Side-chain replacements in an antibody Fv modelled against a DUF2188 domain

The surface that the antibody covers on the DUF2188 domain-containing protein of Microlunatus soli comprises an exposed strand, parts of neighbouring strands and loops, and one side of a helix. Hydrophobic and charged side chains lie close together across it.

Target sequence: MAGRKFHVTQAGQRWQIEVDGVMISEHDTQTGAVSLARQRAQAEVPSEVLVHGADGQIYDTASYSGDRFGHSHSQQPGPNEARRCQG

Starting Fv: VH: QVQLVQSGAEVKKPGASVKLSCKASGFSISYHIISWVRQAPGQGLEWMGEINVVNDKTNYAQKFQGRVTITADTSTSTAYMELSSLRSEDTAVYYCARGVEVISDDDPDNPKTYFASWGQGTLVTVSS VL: DIQMTQSPSSLSASVGDKVTITCHASQGINGALAWYQQKPGKAPKPLIYAADRLKSGVPSRFSGGGSGADYTLTISSLQPEDFATYYCQQSYNYPHTFGQGTKVEIK

Predicted starting complex, target first:
């Protein structure tokens, strides 16, 4: 199975982080949600952060592989990151 | 399908220990906070403690410090609560619950946690 | 520990009545408050979190309010399924304490 997926989704006027369709946190801002999701994903490689727009479509991704190198997604991006703008 | 499923009822003698399980079905506990809350017959809810499975940090109510141990096994997606030196007043229904953190911009270091889903409860009876 | 005191401890009301339950914290808790409904033999069910946010799937007749140390749960028009015990819970400090409960009974 691919690495764990952290979904950042909008819920009304707020944002949430979900894993396996189960909410772990609710945030006032997308930036706050993305920041925490990336922190959690970096601690649990392999992993991805998938940021959803208001229409539910994924508009940004970050992938984290095993990291003997201490990398963020920007140094060794997964296939999806190479094809998308960074958030 | 997504639920917390708890182990069956227990009958114990005073002085014994009990270890209860709480299995996450349909999701992994690796990213969650799991709390244990008990309710003695005819009484209110009493928070015992929690484990933040993200970092294995535990917090216990002082009343139970030294008698309670809360653990998690991520490979089986199961949280455990062990209560030692049981007394008759420990007779209660024991619930596990999944905490959700609400994080606001104006106080980001102080999440407001609520219990979004609860297991079905496990009755522990301590006969004197 | 932060003590949570609910008022009243019990009440009797008729279907259609407006019911208000209060929860007083022994110190300010900055809105770190949730409300739960519990029926006999069942686990508690969350209704309100962060003082005034309605949990998804909860009927809009439930609302929460308050600030500082004083909070309310309001049921605008009681329905037969609302007869239950209600608990407040703070998460401002450990331990996350509950109020003693308010039993709402049919008159």
């Amino acid at each position: 199975m691919a690495g764990r997926k952290f979904h950042v989704t909008q819920a009304g006027q707020r944002w949430q982080i979900e894993v396996d369709g189960v909410m772990i946190s609710e945030h006032d801002t997308q930036t706050g949600a993305v920041s925490l999701a990336r922190q959690r994903a970096q601690a649990e490689v392999p992993s991805e952060v998938l940021v959803h727009g208001a229409d539910g479509q994924i508009y940004d991704t970050a992938s984290y592989s095993g990291d003997r190198f201490g990398h963020s997604h920007s140094q060794q991006p997964g296939p999806n990151e190479a094809r998308r703008c960074q958030g | 399908q997504v639920q917390l499923v708890q182990s069956g009822a227990e009958v114990k003698k005073p002085g014994a220990s009990v270890k209860l399980s709480c299995k996450a079905s349909g999701f992994s506990i690796s990213y969650h906070i799991i709390s244990w809350v008990r309710q003695a017959p005819g009484q209110g809810l009493e928070w015992m403690g929690e484990i933040n499975v993200v970092n294995d940090k535990t917090n216990y109510a002082q009343k139970f410090q030294g008698r309670v141990t809360i653990t998690a096994d991520t490979s089986t997606s199961t949280a455990y609560m062990e209560l030692s030196s049981l007394r008759s007043e420990d007779t209660a229904v024991y619930y596990c619950a999944r905490g959700v953190e609400v994080i606001s911009d104006d106080d980001p270091d102080n999440p407001k946690t609520y219990f979004a889903s609860w297991g079905q409860g496990t009755l522990v009876t301590v006969s004197s | 520990d932060i003590q949570m005191t609910q008022s009243p401890s019990s009440l009797s009301a008729s279907v259609g009545d407006k019911v208000t339950i209060t929860c007083h914290a022994s110190q300010g808790i900055n809105g770190a408050l949730a409300w739960y409904q519990q029926k006999p033999g069942k686990a508690p069910k969350p209704l309100i979190y962060a003082a005034d946010r309605l949990k998804s799937g909860v009927p809009s007749r439930f609302s929460g309010g308050g600030s500082g140390a004083d909070y309310t749960l309001t049921i605008s028009s009681l329905q037969p399924e609302d007869f239950a015990t209600y608990y407040c819970q703070q998460s401002y400090n450990y331990p996350h304490t509950f109020g003693q409960g308010t039993k709402v009974e049919i008159k």

Numbering is sequential along each chain. All structures and binding effects described here are computed, and however reasonable they seem, none has been measured.

In the starting design, which is the initial running best, heavy-chain CDR-H3 pairs its backbone with target Ile24, Glu26 and Asp28. CDR-H1 covers target Phe6, Val19, Val22 and Ile24, while light-chain Tyr49 and Arg53 meet target Glu26.

Heavy-chain Tyr114Phe is predicted to be harmless and is not retained. Either ring only grazes target Met23, so the hydroxyl appears dispensable. A backbone hydrogen bond from heavy-chain Glu101 to target Ile24 disappears without evident cost.

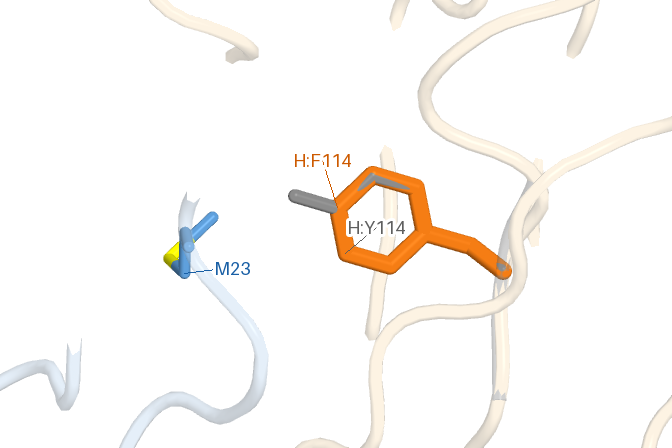
Heavy-chain Tyr114Phe near target Met23, with the old binder overlaid on the new pose, the old side chain gray, the new one orange and target residues blue. Only one of the repeated predictions is pictured each time, with dashes for its possible hydrogen bonds; a bond that most other predictions lack is treated as absent in the text.

Heavy-chain Gly26Arg with Glu101Leu is expected to enhance affinity, and this mutant becomes the running best. In CDR-H3, Leu101 gives up a salt bridge to target Arg40 and rests against target Ser25, keeping both backbone partners. Position 26 in CDR-H1 remains marginal to target Asp20, although nearby heavy-chain Ser28 gains a backbone hydrogen bond to it. A nonpolar side chain may suit position 101, but the two contributions cannot be separated.

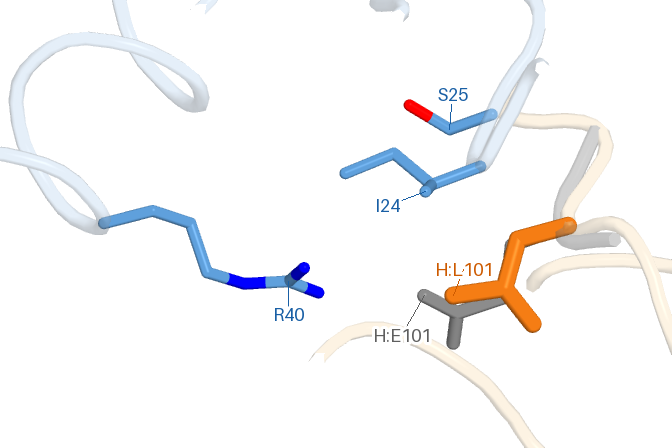
Heavy-chain Glu101Leu with target Ile24, Ser25 and Arg40.

The mutant adding heavy-chain Tyr31Pro and Ile103Val is favored by the calculation and takes over as the running best. Tyr31 in CDR-H1 hydrogen-bonds to target Arg4 and Glu44; the smaller proline keeps contact with target Val19 and Ile24 and adds a backbone hydrogen bond to target Arg40. Heavy-chain Ser28 leaves target Asp20 for Arg4, and heavy-chain Ser30 bonds to both Arg4 and Glu44. Removing the aromatic ring may make room for these serines, although Val103, which preserves the isoleucine's contacts, could also contribute.

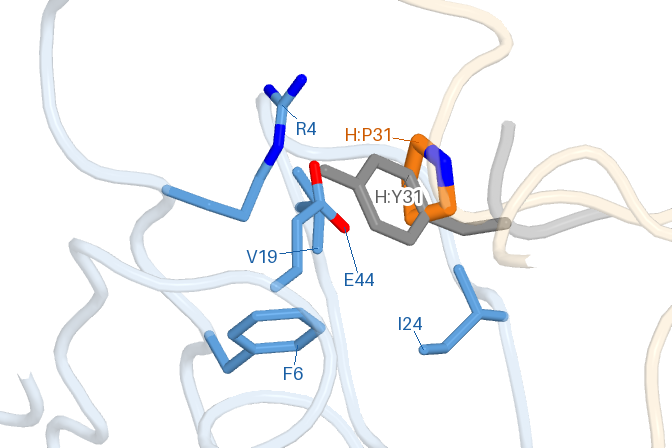
Heavy-chain Tyr31Pro with target Arg4, Phe6, Val19, Ile24 and Glu44.

Heavy-chain Asn52Asp is predicted to strengthen binding and is carried into the running best. The CDR-H2 asparagine has no stable partner on the target, whereas the similarly sized aspartate forms a salt bridge with Arg40 on the target helix. Heavy-chain Val54 now contacts target Ala43 and Glu44, and heavy-chain Pro31 reaches target Phe6. The charge pair plausibly seats both loops more closely.

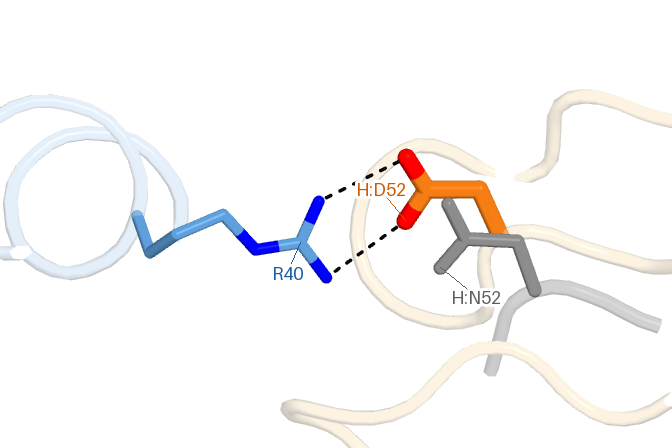
Heavy-chain Asn52Asp with target Arg40.

Heavy-chain Asn55Gly is expected to leave affinity essentially unchanged and is set aside. This CDR-H2 asparagine only skirts target Arg40 and Ala43, so little is apparently lost when glycine makes no lasting contact.

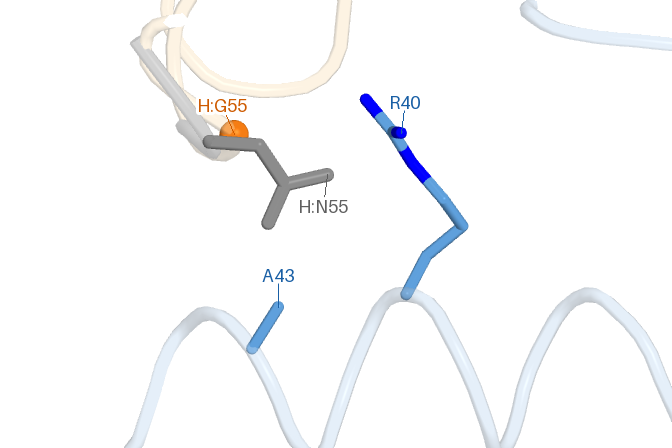
Heavy-chain Asn55Gly with target Arg40 and Ala43.

The calculation is indifferent to heavy-chain Ser28Lys, and the serine stays. Lysine lies against target Arg4 in place of the hydrogen bond, which suggests that this bond is not essential.

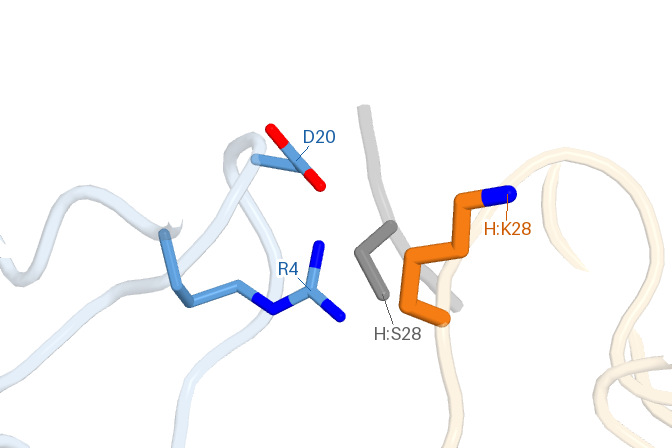
Heavy-chain Ser28Lys with target Arg4 and Asp20.

Together, heavy-chain Arg98Asp and Asp105His are predicted to be harmless but are not kept. In CDR-H3, Asp98 largely loses the arginine's contact with target Val22 and its hydrogen bond to the Met23 backbone. His105 exchanges a hydrogen bond to target Thr29 for bonds to target Asp28, which loses its salt bridge to light-chain Arg53. Gains and losses may cancel.

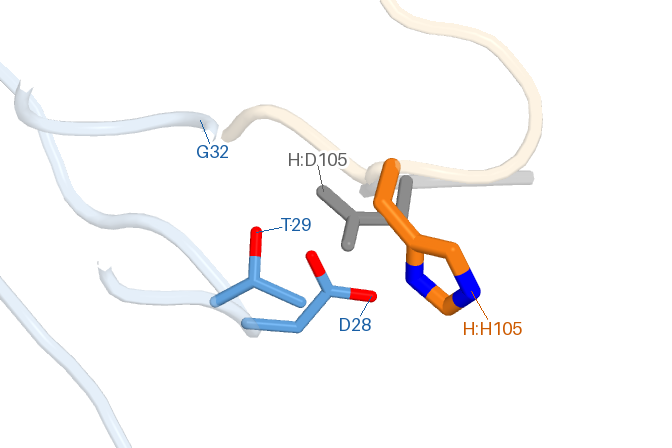
Heavy-chain Asp105His with target Asp28, Thr29 and Gly32.

Light-chain Tyr49Arg is expected to bind about as well as the running best, which therefore stands. This framework position trades a hydrogen bond to target Glu26 for a salt bridge, and heavy-chain Val102 gains contact with the same glutamate. The arginine also approaches target Arg14, whose like charge may offset the benefit.

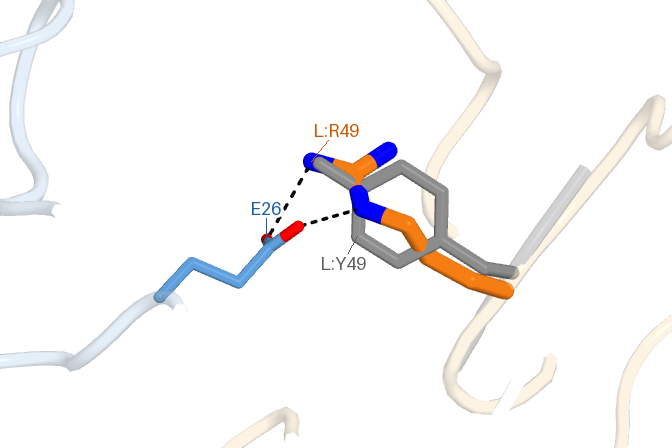
Light-chain Tyr49Arg with target Glu26.

Heavy-chain Ser30Tyr with Asp52Trp is predicted to weaken binding and is discarded. Tyr30 leans on target Arg4 and Glu44 without the serine's hydrogen bonds, and Trp52 contacts target Ala82 instead of pairing with Arg40. The pose shifts, separating heavy-chain Pro31 from target Phe6 and heavy-chain Val54 from target Ala43 and Glu44. Losing the salt bridge is a likely cause, though either bulky ring may disturb the fit.

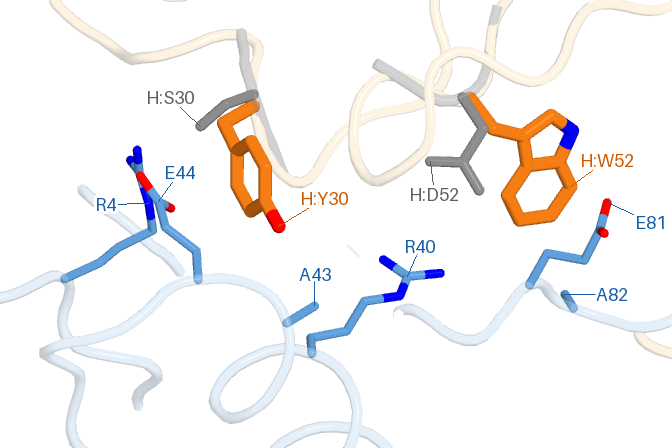
Heavy-chain Ser30Tyr and Asp52Trp with target Arg4, Arg40, Ala43, Glu44, Glu81 and Ala82, the old binder overlaid on the new pose.

Heavy-chain Ser28Asn and Leu101Ile are jointly neutral in the calculation, and neither is adopted. Asn28 touches target Arg4 without hydrogen-bonding to it. Ile101 maintains the backbone pairing and lies against target Ser25, suggesting that either aliphatic isomer serves.

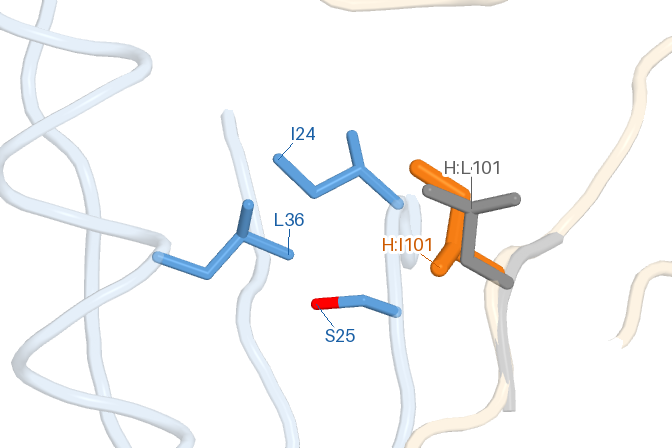
Heavy-chain Leu101Ile with target Ile24, Ser25 and Leu36.

The mutant combining heavy-chain Leu101Asn and light-chain Tyr49His is expected to be a weaker binder and is dropped. Asn101 retains backbone pairing with target Glu26 but not Ile24, while His49 keeps the hydrogen bond to Glu26 but loses the tyrosine's packing. The Ile24 bond also vanishes harmlessly with heavy-chain Tyr114Phe, so the greater polarity at 101 may matter more, though neither replacement is isolated.

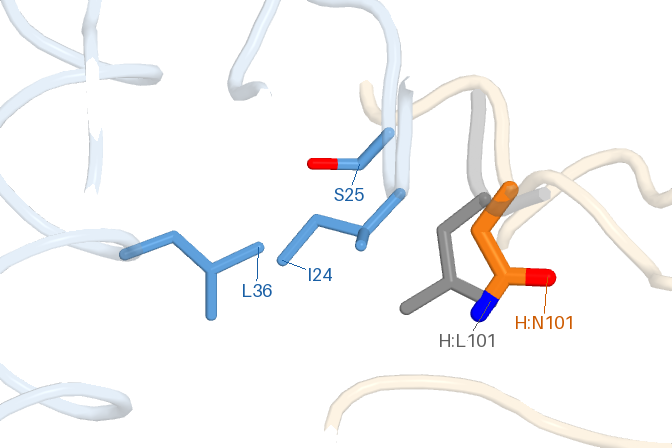
Heavy-chain Leu101Asn with target Ile24, Ser25 and Leu36.

Pairing heavy-chain Ser28Asn with light-chain Tyr49Asn has no appreciable predicted effect, leaving the running best in place. Asn28 contacts target Arg4 and hydrogen-bonds to target Asp20. The short Asn49 hardly reaches target Glu26, which also loses light-chain Arg53, but heavy-chain Tyr114 and light-chain Lys55 step in. This glutamate seems able to exchange partners.

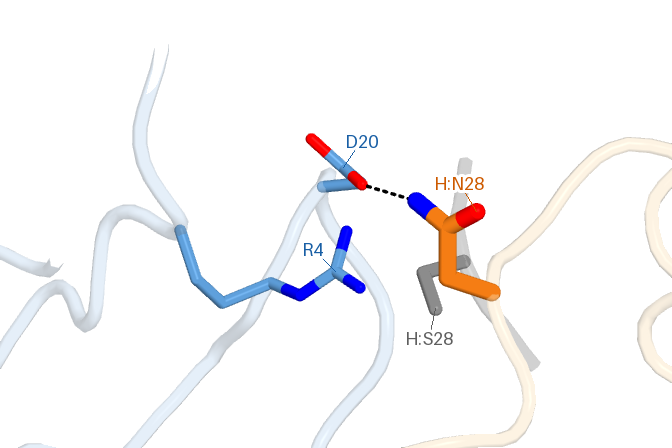
Heavy-chain Ser28Asn with target Arg4 and Asp20.

Heavy-chain Ser30Glu with Asn55Glu is predicted neither to strengthen nor to weaken binding and is passed over. Glu30 forms a salt bridge with target Arg4 but lies close to target Glu44, so attraction and repulsion may balance. Glu55 remains peripheral, and heavy-chain Pro31 loses contact with target Phe6.

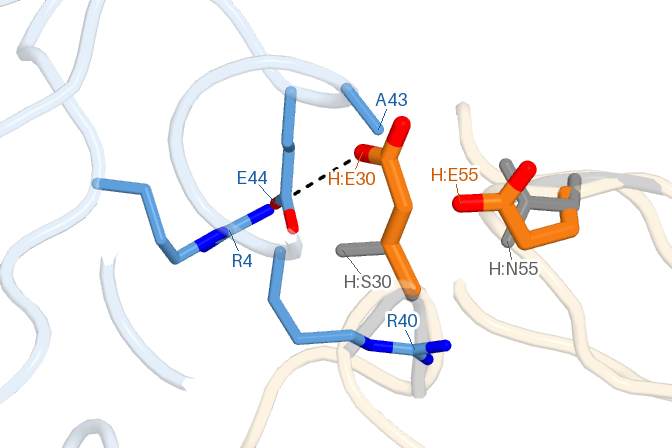
Heavy-chain Ser30Glu and Asn55Glu with target Arg4, Arg40, Ala43 and Glu44.

Heavy-chain Pro31Arg is expected to reduce affinity greatly, so proline is retained. Arginine still touches target Phe6 and Val19 and gains a salt bridge to target Glu44, but it brings positive charge beside target Arg4 and loses the backbone hydrogen bond to target Arg40. Heavy-chain Asp52 loses its salt bridge and Val54 its target contacts. A long cation probably fits this site poorly enough to unsettle CDR-H2.

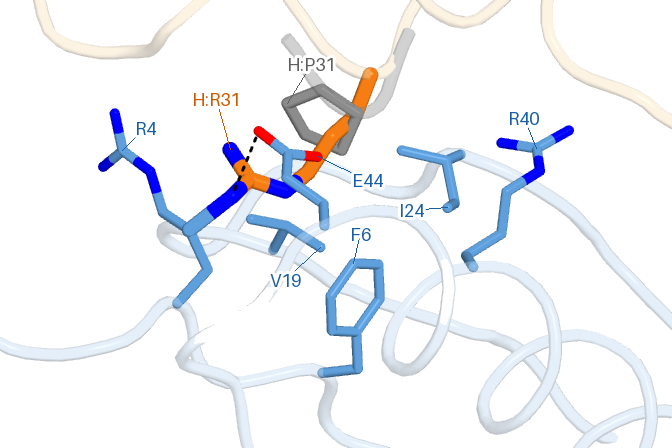
Heavy-chain Pro31Arg with target Arg4, Phe6, Val19, Ile24, Arg40 and Glu44.

Light-chain Tyr49Trp with Arg53Trp is neither favored nor disfavored by the calculation and is not carried forward. Trp49 still hydrogen-bonds to target Glu26 and reaches target Met23. Trp53, in CDR-L2, replaces two salt bridges with packing across target Arg14, Glu26, His27 and Asp28. Light-chain Lys55 pairs with Glu26 and heavy-chain Leu101 meets target Leu36, but heavy-chain Val103 loses its backbone bond to Asp28. The added packing may merely repay the polar losses.

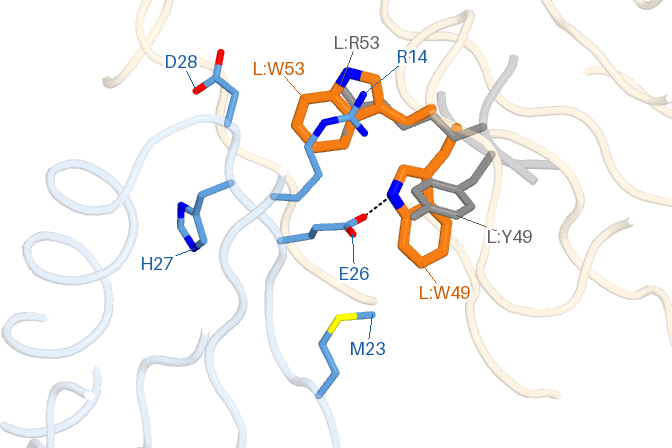
Light-chain Tyr49Trp and Arg53Trp with target Arg14, Met23, Glu26, His27 and Asp28.

The best design overall carries heavy-chain Gly26Arg, Tyr31Pro, Asn52Asp, Glu101Leu and Ile103Val. It is expected to be a much stronger binder than the starting Fv, and its interface is modelled with confidence.

Final Fv: VH: QVQLVQSGAEVKKPGASVKLSCKASRFSISPHIISWVRQAPGQGLEWMGEIDVVNDKTNYAQKFQGRVTITADTSTSTAYMELSSLRSEDTAVYYCARGVLVVSDDDPDNPKTYFASWGQGTLVTVSS VL: DIQMTQSPSSLSASVGDKVTITCHASQGINGALAWYQQKPGKAPKPLIYAADRLKSGVPSRFSGGGSGADYTLTISSLQPEDFATYYCQQSYNYPHTFGQGTKVEIK

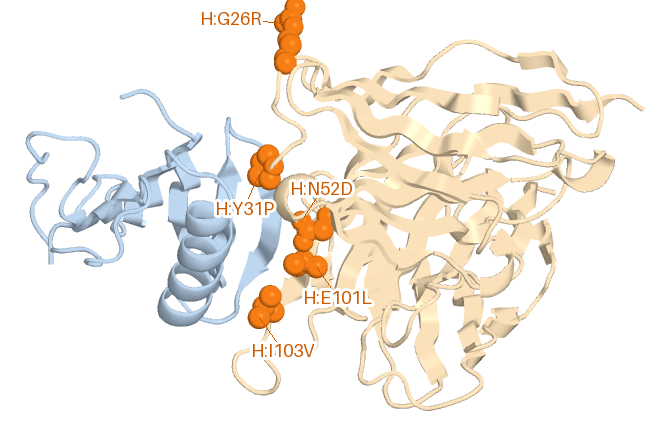
The final complex, with the target pale blue, the binder pale orange and side chains differing from the start as orange spheres.

On this target, the predictions favor a CDR-H3 that pairs with the exposed strand through the backbones of heavy-chain 101 and 103, probably with an aliphatic side chain at 101. They also favor a short acid at heavy-chain 52 facing target Arg40, and a compact nonpolar residue such as proline at heavy-chain 31 against target Phe6 and Val19. A small hydrogen-bonding residue at heavy-chain 30 suits the opposite charges of target Arg4 and Glu44, although glutamate appears tolerable. Heavy-chain 28 and 55 and light-chain 49 accept varied side chains without predicted gain. The calculation argues against asparagine at heavy-chain 101 with histidine at light-chain 49, against paired aromatic bulk at heavy-chain 30 and 52, and above all against arginine at heavy-chain 31.